# Mutating a helical minibinder against a Phenylobacterium copper-binding protein

The surface covered by the binder ran from a leucine- and alanine-rich helix near the target's N terminus to a patch of loops and a short helix, where prolines and alanines lay among polar and charged side chains. The target was a copper-binding protein from an unclassified Phenylobacterium, possibly one domain of it, and the binder was an 84-residue minibinder that approached it with two helices.

Target sequence: MTRLSIAGLTAALMLAAGGAQAHHGWASYSDRESQVSGVVEDASLGQPHGLIRVKTAQGVWNVMLAPPAAIERSGLTLAAIPKGTQVTARGHKRLDGTLEIKTERLVVAGKTFDLYPQRD

Starting binder sequence: SMLKLILAALEAQAQVLEGQEEDLLIQMSVVMATPPSGKLTAEEKAAKMASLRAQLDVVDAQRREVRRQMREVERMIREEEARQ

Every structure here, like every gain, loss or tie, was estimated by computation rather than measured.

At the start, binder I6, L10 and Q13 lay against target L9, A12 and L15. Further along the first helix, binder E18 and E22 paired with target R119 and K102, while binder L25, M28, S29 and M32 covered target P67 to A70. The second helix reached target Q118 and the target's N terminus. Each mutant was made from the working design, the best so far, and compared with it.

## S29L and R63T

Swapping in S29L and R63T left a weaker predicted binder. Binder S29 had rested on target P68 and hydrogen-bonded to target Q47 and A69, while binder R63 had bonded to the backbone of target Q118. The mutant could not be placed reliably, so its contacts were unknown. Leucine may have been too large for the serine's niche, but the two mutations were not separated.

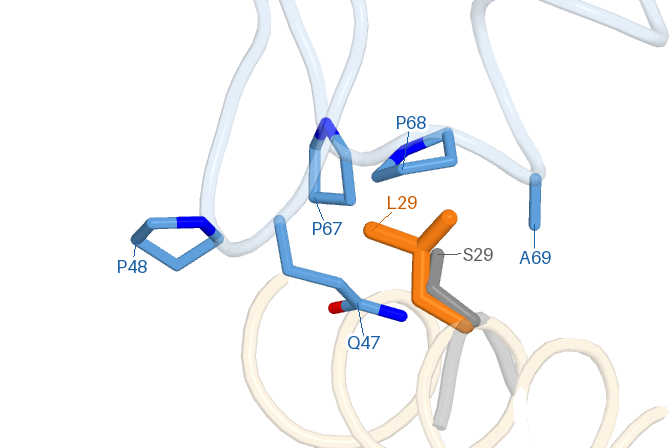
S29L laid onto the earlier pose, with the old side chain gray, the new one orange and target Q47, P48, P67, P68 and A69 blue. Dashes in these pictures mark polar contacts in a single prediction; some don't hold up in repeat predictions, and the text doesn't count them.

## D23Q and S29G

Once the binder acquired D23Q and S29G, the complex was predicted to be less stable. Binder D23 had made no lasting contact with the target, which made position 29 the likelier cause. Glycine lacks serine's hydroxyl and tends to loosen a helix, though no dependable pose emerged to support either explanation.

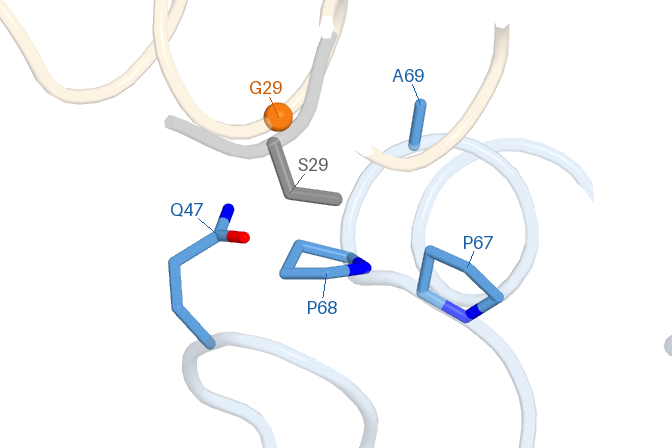
S29G beside target Q47, P67, P68 and A69.

## E22S

E22S rendered the binder less potent in its predicted binding. Binder E22 had formed a salt bridge with target K102 and a hydrogen bond with target Y116, and without it the binder's placement became uncertain. Serine, short and uncharged, probably could not replace those interactions. As a lone mutation, this pointed directly to the glutamate's importance.

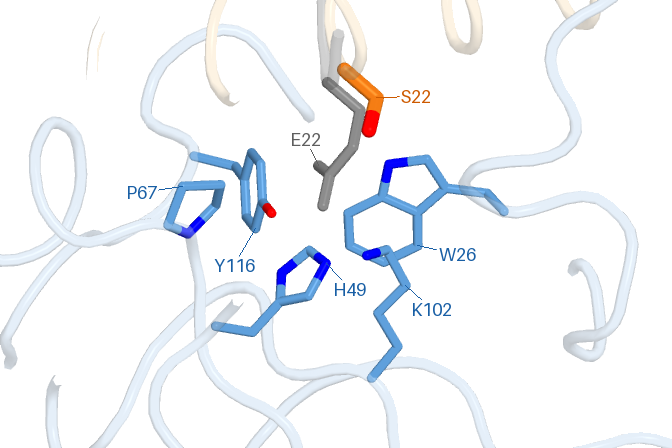
E22S superimposed on the earlier pose, among target W26, H49, P67, K102 and Y116.

## R63E and R64T

With R63E and R64T, the modelled complex seemed more loosely bound. On the second helix, binder R63 had packed against and hydrogen-bonded to target Q118, which binder R64 only grazed. A glutamate might have been expected to suit nearby target R119, but the mutant had no trustworthy pose, and the contacts left the loss unexplained.

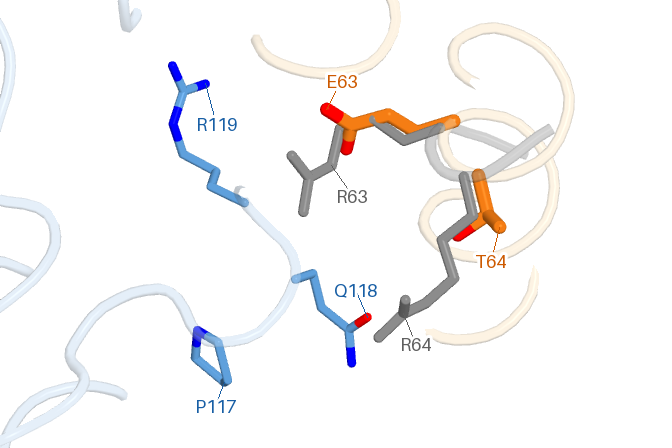
R63E and R64T laid onto the earlier pose near target P117, Q118 and R119.

## V73M

Swapping in V73M left an about equally good predicted binder. Binder V73, late in the second helix, had just brushed target L4, and methionine found no regular partner. The position appeared peripheral, and the starting sequence remained the working design.

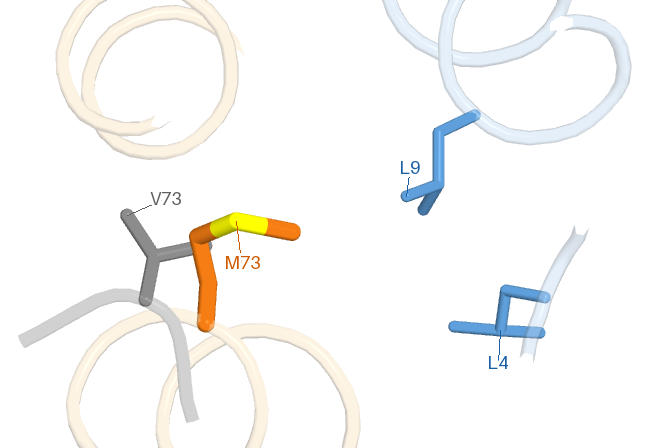
V73M near target L4 and L9.

## R64A

When the binder acquired R64A, the computed complex was about as stable as before. Alanine gave up the arginine's faint contact with target Q118, which suggested that this side chain contributed little here. The mutation was not kept.

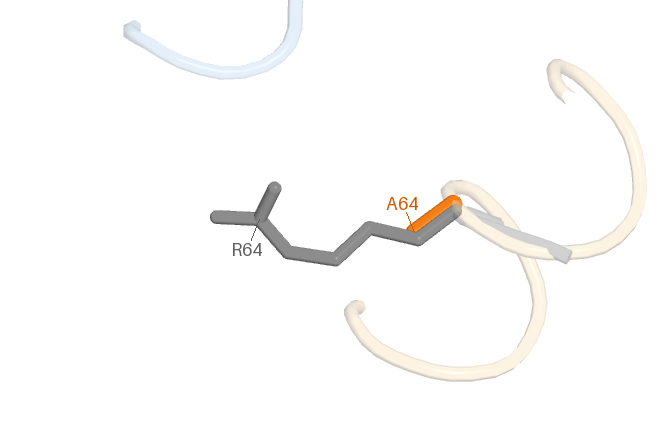
R64A, with the old binder laid onto the new pose and no target residue close enough to draw.

## L10I and D23E

L10I and D23E made the binder neither more nor less potent in the prediction, and neither was retained. Binder L10 had leaned on target A12, a contact that isoleucine did not maintain, while neither acid at position 23 engaged the target consistently. The contact with target A12 therefore looked dispensable.

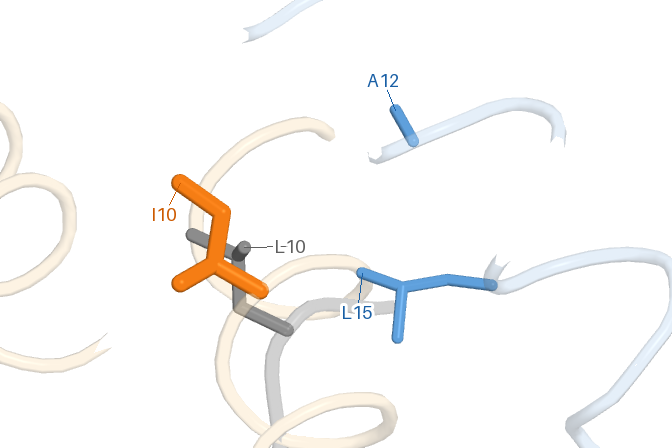
L10I alongside target A12 and L15.

## S29N and L56K

With S29N and L56K, the predicted complex seemed looser. Binder S29 had fitted against target Q47, P68 and A69, and binder L56 had skimmed target R73; no convincing arrangement was found for the mutant. Asparagine may have fitted poorly despite being polar, or lysine may have been repelled by the arginine. Each replacement of S29 had now fared worse, though always alongside another mutation.

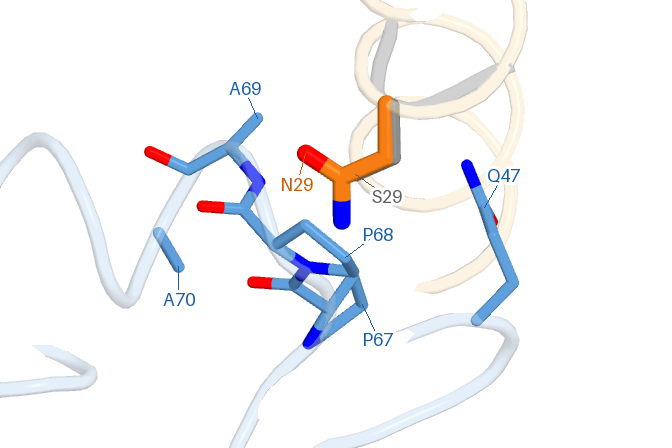
S29N set onto the earlier pose beside target Q47, P67, P68, A69 and A70.

## R67Y

Swapping in R67Y weakened predicted binding. Binder R67 had made only marginal contact with target R119, and the tyrosine mutant could not be positioned with confidence. So light a contact did not account for the loss.

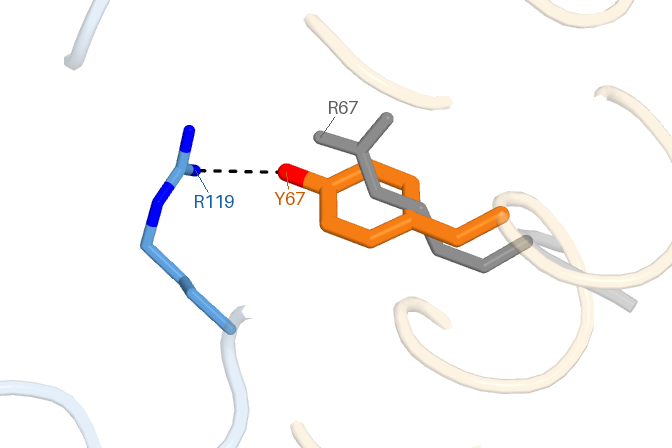
R67Y next to target R119.

## L10S and E21Y

After the binder acquired L10S and E21Y, the complex was computed to be less stable. Binder L10 had sat against target A12, and binder E21 had lain at the fringe of target Y116 and Q118. Since isoleucine had been tolerated at position 10, serine may have removed hydrophobic bulk that supported the binder's fold. With no reliable pose, however, neither mutation could be singled out.

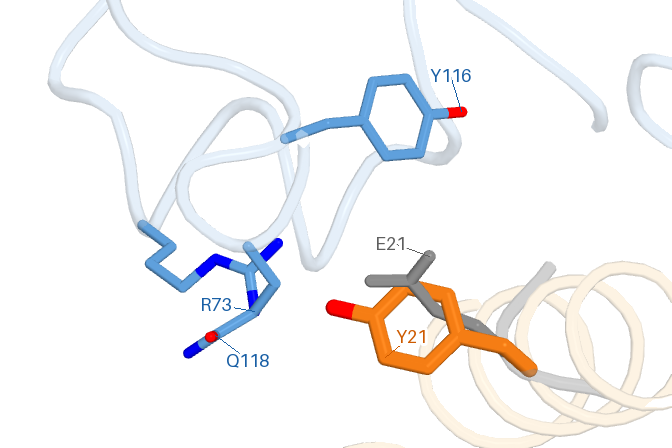
E21Y laid onto the earlier pose with target R73, Y116 and Q118.

## A9V and Q20R

A9V and Q20R left the binder's predicted potency about unchanged. Binder A9 had scarcely reached target A16, whereas valine nestled against target A12 and L13. Position 20 had no steady partner before or after. The added hydrophobic contact brought no evident benefit, and the starting sequence still stood as the working design.

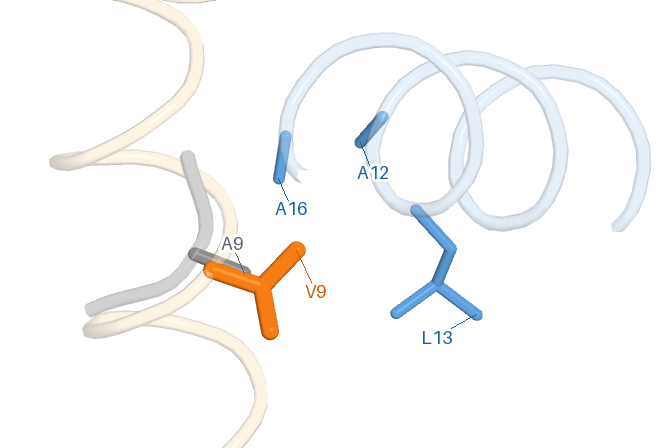
A9V facing target A12, L13 and A16.

## R63I

With R63I, the modelled complex seemed far more tightly bound. Binder R63 had hydrogen-bonded to the backbone of target Q118, but had also held a positive charge close to target R119. Isoleucine gave up the bond, removed the charge and kept the packing on Q118, and binder R64 now settled against that glutamine too.

Relief of repulsion was a plausible part of the gain. Threonine and glutamate had also removed the positive charge, in double mutants that fared worse, so isoleucine's hydrophobic bulk may have mattered as well. This mutant became the working design.

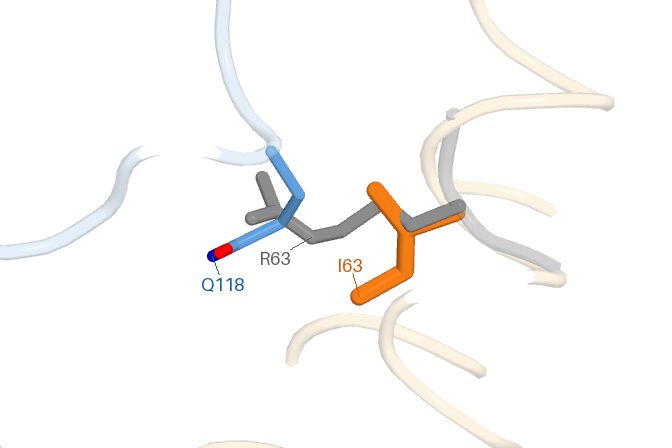
R63I at target Q118, with the old binder laid onto the new pose.

## E11K and M28L

Swapping in E11K and M28L gave a stronger predicted binder. Binder E11 had lacked a steady partner, and the reversed charge allowed a salt bridge with target D31. Binder M28 only grazed target A69 in the working design, whereas leucine packed against it. Either the charge pair or the closer nonpolar fit could have supplied the gain, and both mutations were carried forward.

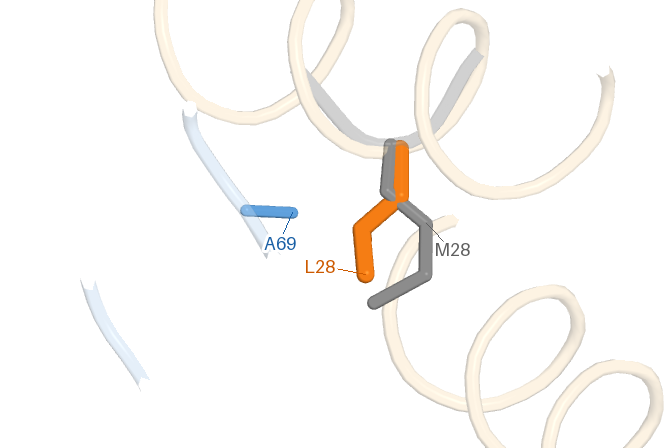
M28L at target A69, with the old binder placed on the new pose.

## L3F and A12I

Once the binder acquired L3F and A12I, the complex was predicted to be about as stable as before. Position 3 stayed clear of the target, while isoleucine at binder position 12 turned a glancing touch on target A16 into fuller packing. As with A9V, more bulk against the target's N-terminal helix appeared to add little, and the pair was dropped.

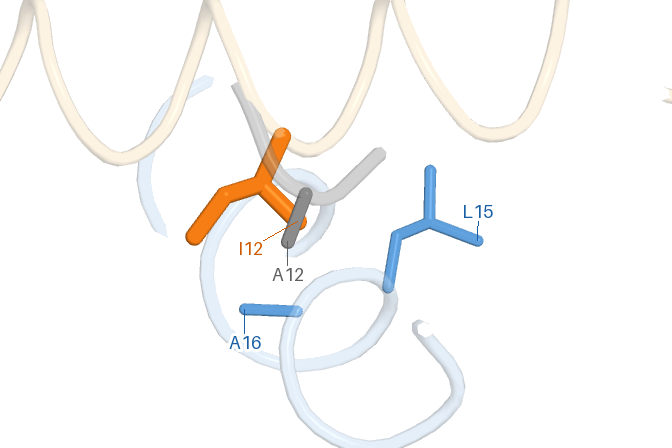
A12I beside target L15 and A16.

## R64H and E72V

R64H and E72V rendered the binder neither more nor less potent in computed binding. Histidine lost binder R64's packing against target Q118, suggesting that this contact had not been central to the gain from R63I. Binder E72 no longer held a steady target contact by this stage, and valine made none. The working design was unchanged.

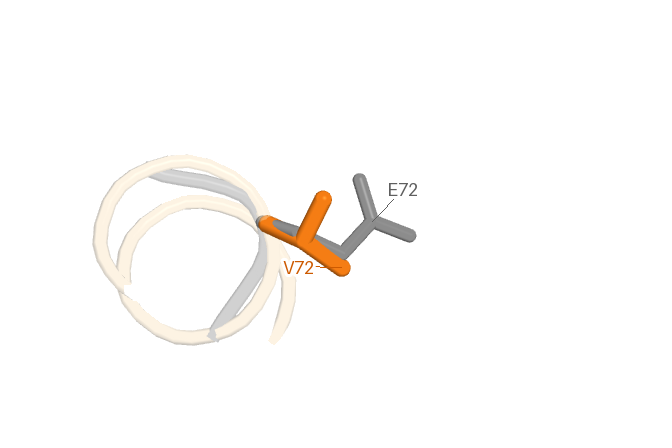
E72V, with the old binder laid onto the new pose and no target residue within drawing distance.

## E18D and E21Y

With E18D and E21Y, the predicted complex seemed more tightly bound. The shorter acid at position 18 kept the salt bridge to target R119 and the contact with target W26, though it no longer packed against R119. At position 21, tyrosine still lay on target Q118 but exchanged glutamate's hydrogen bond to that residue for one to target R73. Binder D60 lost its contact with Q118.

Tyrosine plausibly suited the site by offering a ring for packing and a hydroxyl with long reach, although its contribution was not isolated. Its presence here also cast suspicion on L10S in the earlier pairing, albeit in a different background. Both mutations joined the working design.

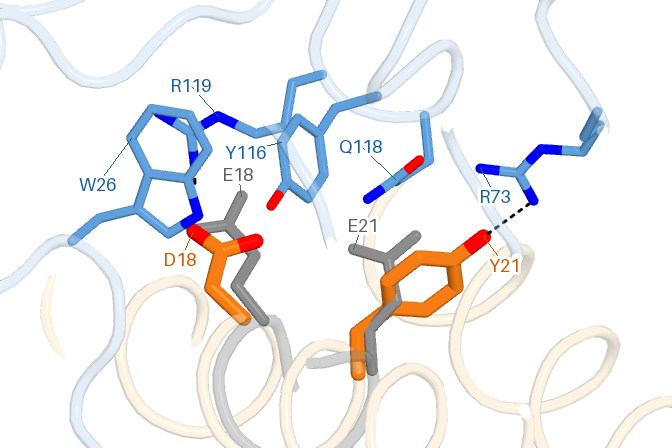
E18D and E21Y among target W26, R73, Y116, Q118 and R119.

## Y21R

Swapping in Y21R left a far weaker predicted binder. Arginine kept neither the hydrogen bond to target R73 nor the packing on target Q118, and may have been repelled by R73. The binder shifted, separating its K11 from target D31 and its D18 from target W26 and R119. New contacts from binder Q15, E22 and D23 to target H24, H49 and S28, respectively, did not compensate.

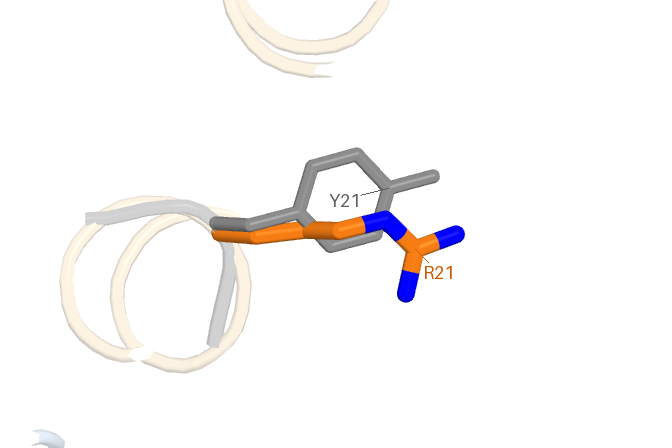
Y21R, with the old binder laid onto the new pose and no target residue near enough to show.

## Y21T and L25M

When the binder acquired Y21T and L25M, the computed complex was far less stable. Threonine lost the bond to target R73 and hardly reached target Q118, whereas methionine preserved binder L25's contacts with target P67 and A70. The pose moved, and binder E22 came away from target P67. Together with Y21R, this made loss of the tyrosine the likelier cause, without excluding a cost from L25M.

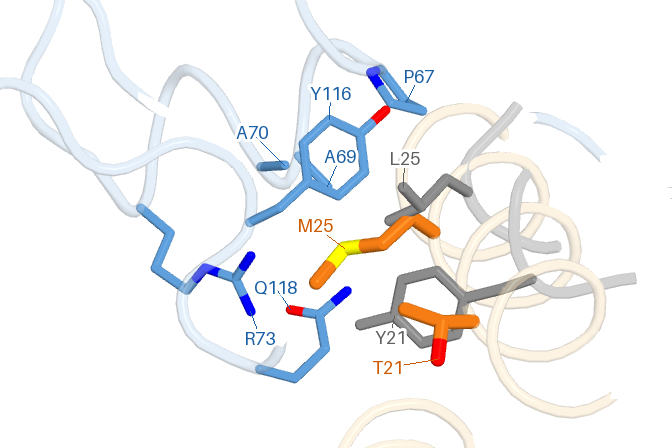
L25M and Y21T with target P67, A69, A70, R73, Y116 and Q118.

## I26K and R75M

I26K and R75M rendered the binder far less potent in the prediction. Binder I26 had packed against target P67, while binder R75 had no consistent contact. The mutant yielded no credible pose, but putting a charged lysine against the nonpolar proline ring was the more plausible fault. Neither mutation was kept.

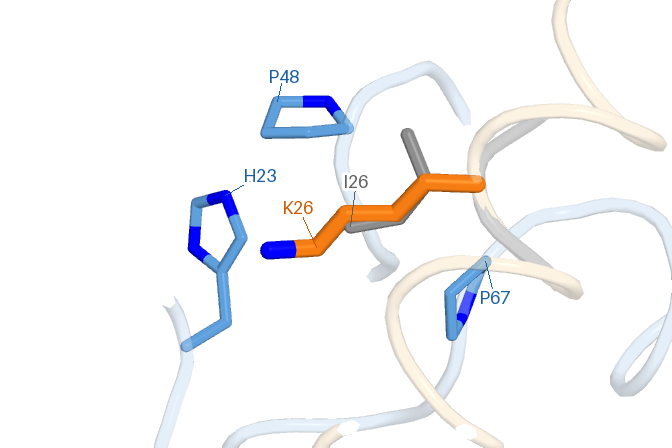
I26K laid onto the earlier pose near target H23, P48 and P67.

## The design carrying E11K, E18D, E21Y, M28L and R63I

The best design overall combined R63I, then E11K and M28L, then E18D and E21Y. It was predicted to bind far better than the start, and its interface was modelled with confidence.

Final binder sequence: SMLKLILAALKAQAQVLDGQYEDLLIQLSVVMATPPSGKLTAEEKAAKMASLRAQLDVVDAQIREVRRQMREVERMIREEEARQ

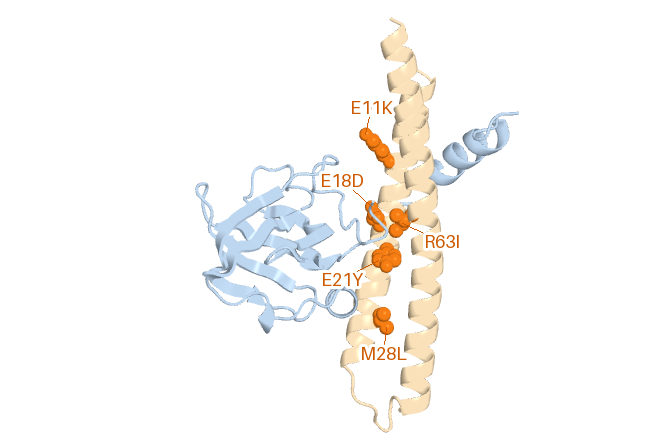
The whole final complex, with the target pale blue, the binder pale orange and side chains that differ from the start as orange spheres.

## What the predictions favored against this target

The predictions favored an interface carried by the middle of the binder's first helix. The clearest requirements were glutamate at 22, meeting target K102 and Y116, and tyrosine at 21, spanning target R73 and Q118. Nonpolar side chains at binder positions 25, 26, 28 and 32 covered the target's prolines and alanines from P67 to A70, with a small, hydrogen-bonding serine at 29 among them.

Around that center, the favored design matched the target's charges, with lysine at 11 for target D31 and an acid at 18 for target R119. On the second helix, isoleucine at 63 packed on target Q118 and was strongly preferred to arginine. Binder R67 and R71 paired with target D120 in the final model, although R67 also lay close to the like charge of target R119.

The predictions argued against shortening E22 to serine, putting tyrosine at 67, or placing arginine at 21 or 63, near the target's own arginines. Less directly, because the evidence came from paired mutations, they disfavored replacing S29 and introducing serine at 10, threonine at 21 or lysine at 26. Extra hydrophobic bulk against the target's N-terminal helix brought no clear predicted gain.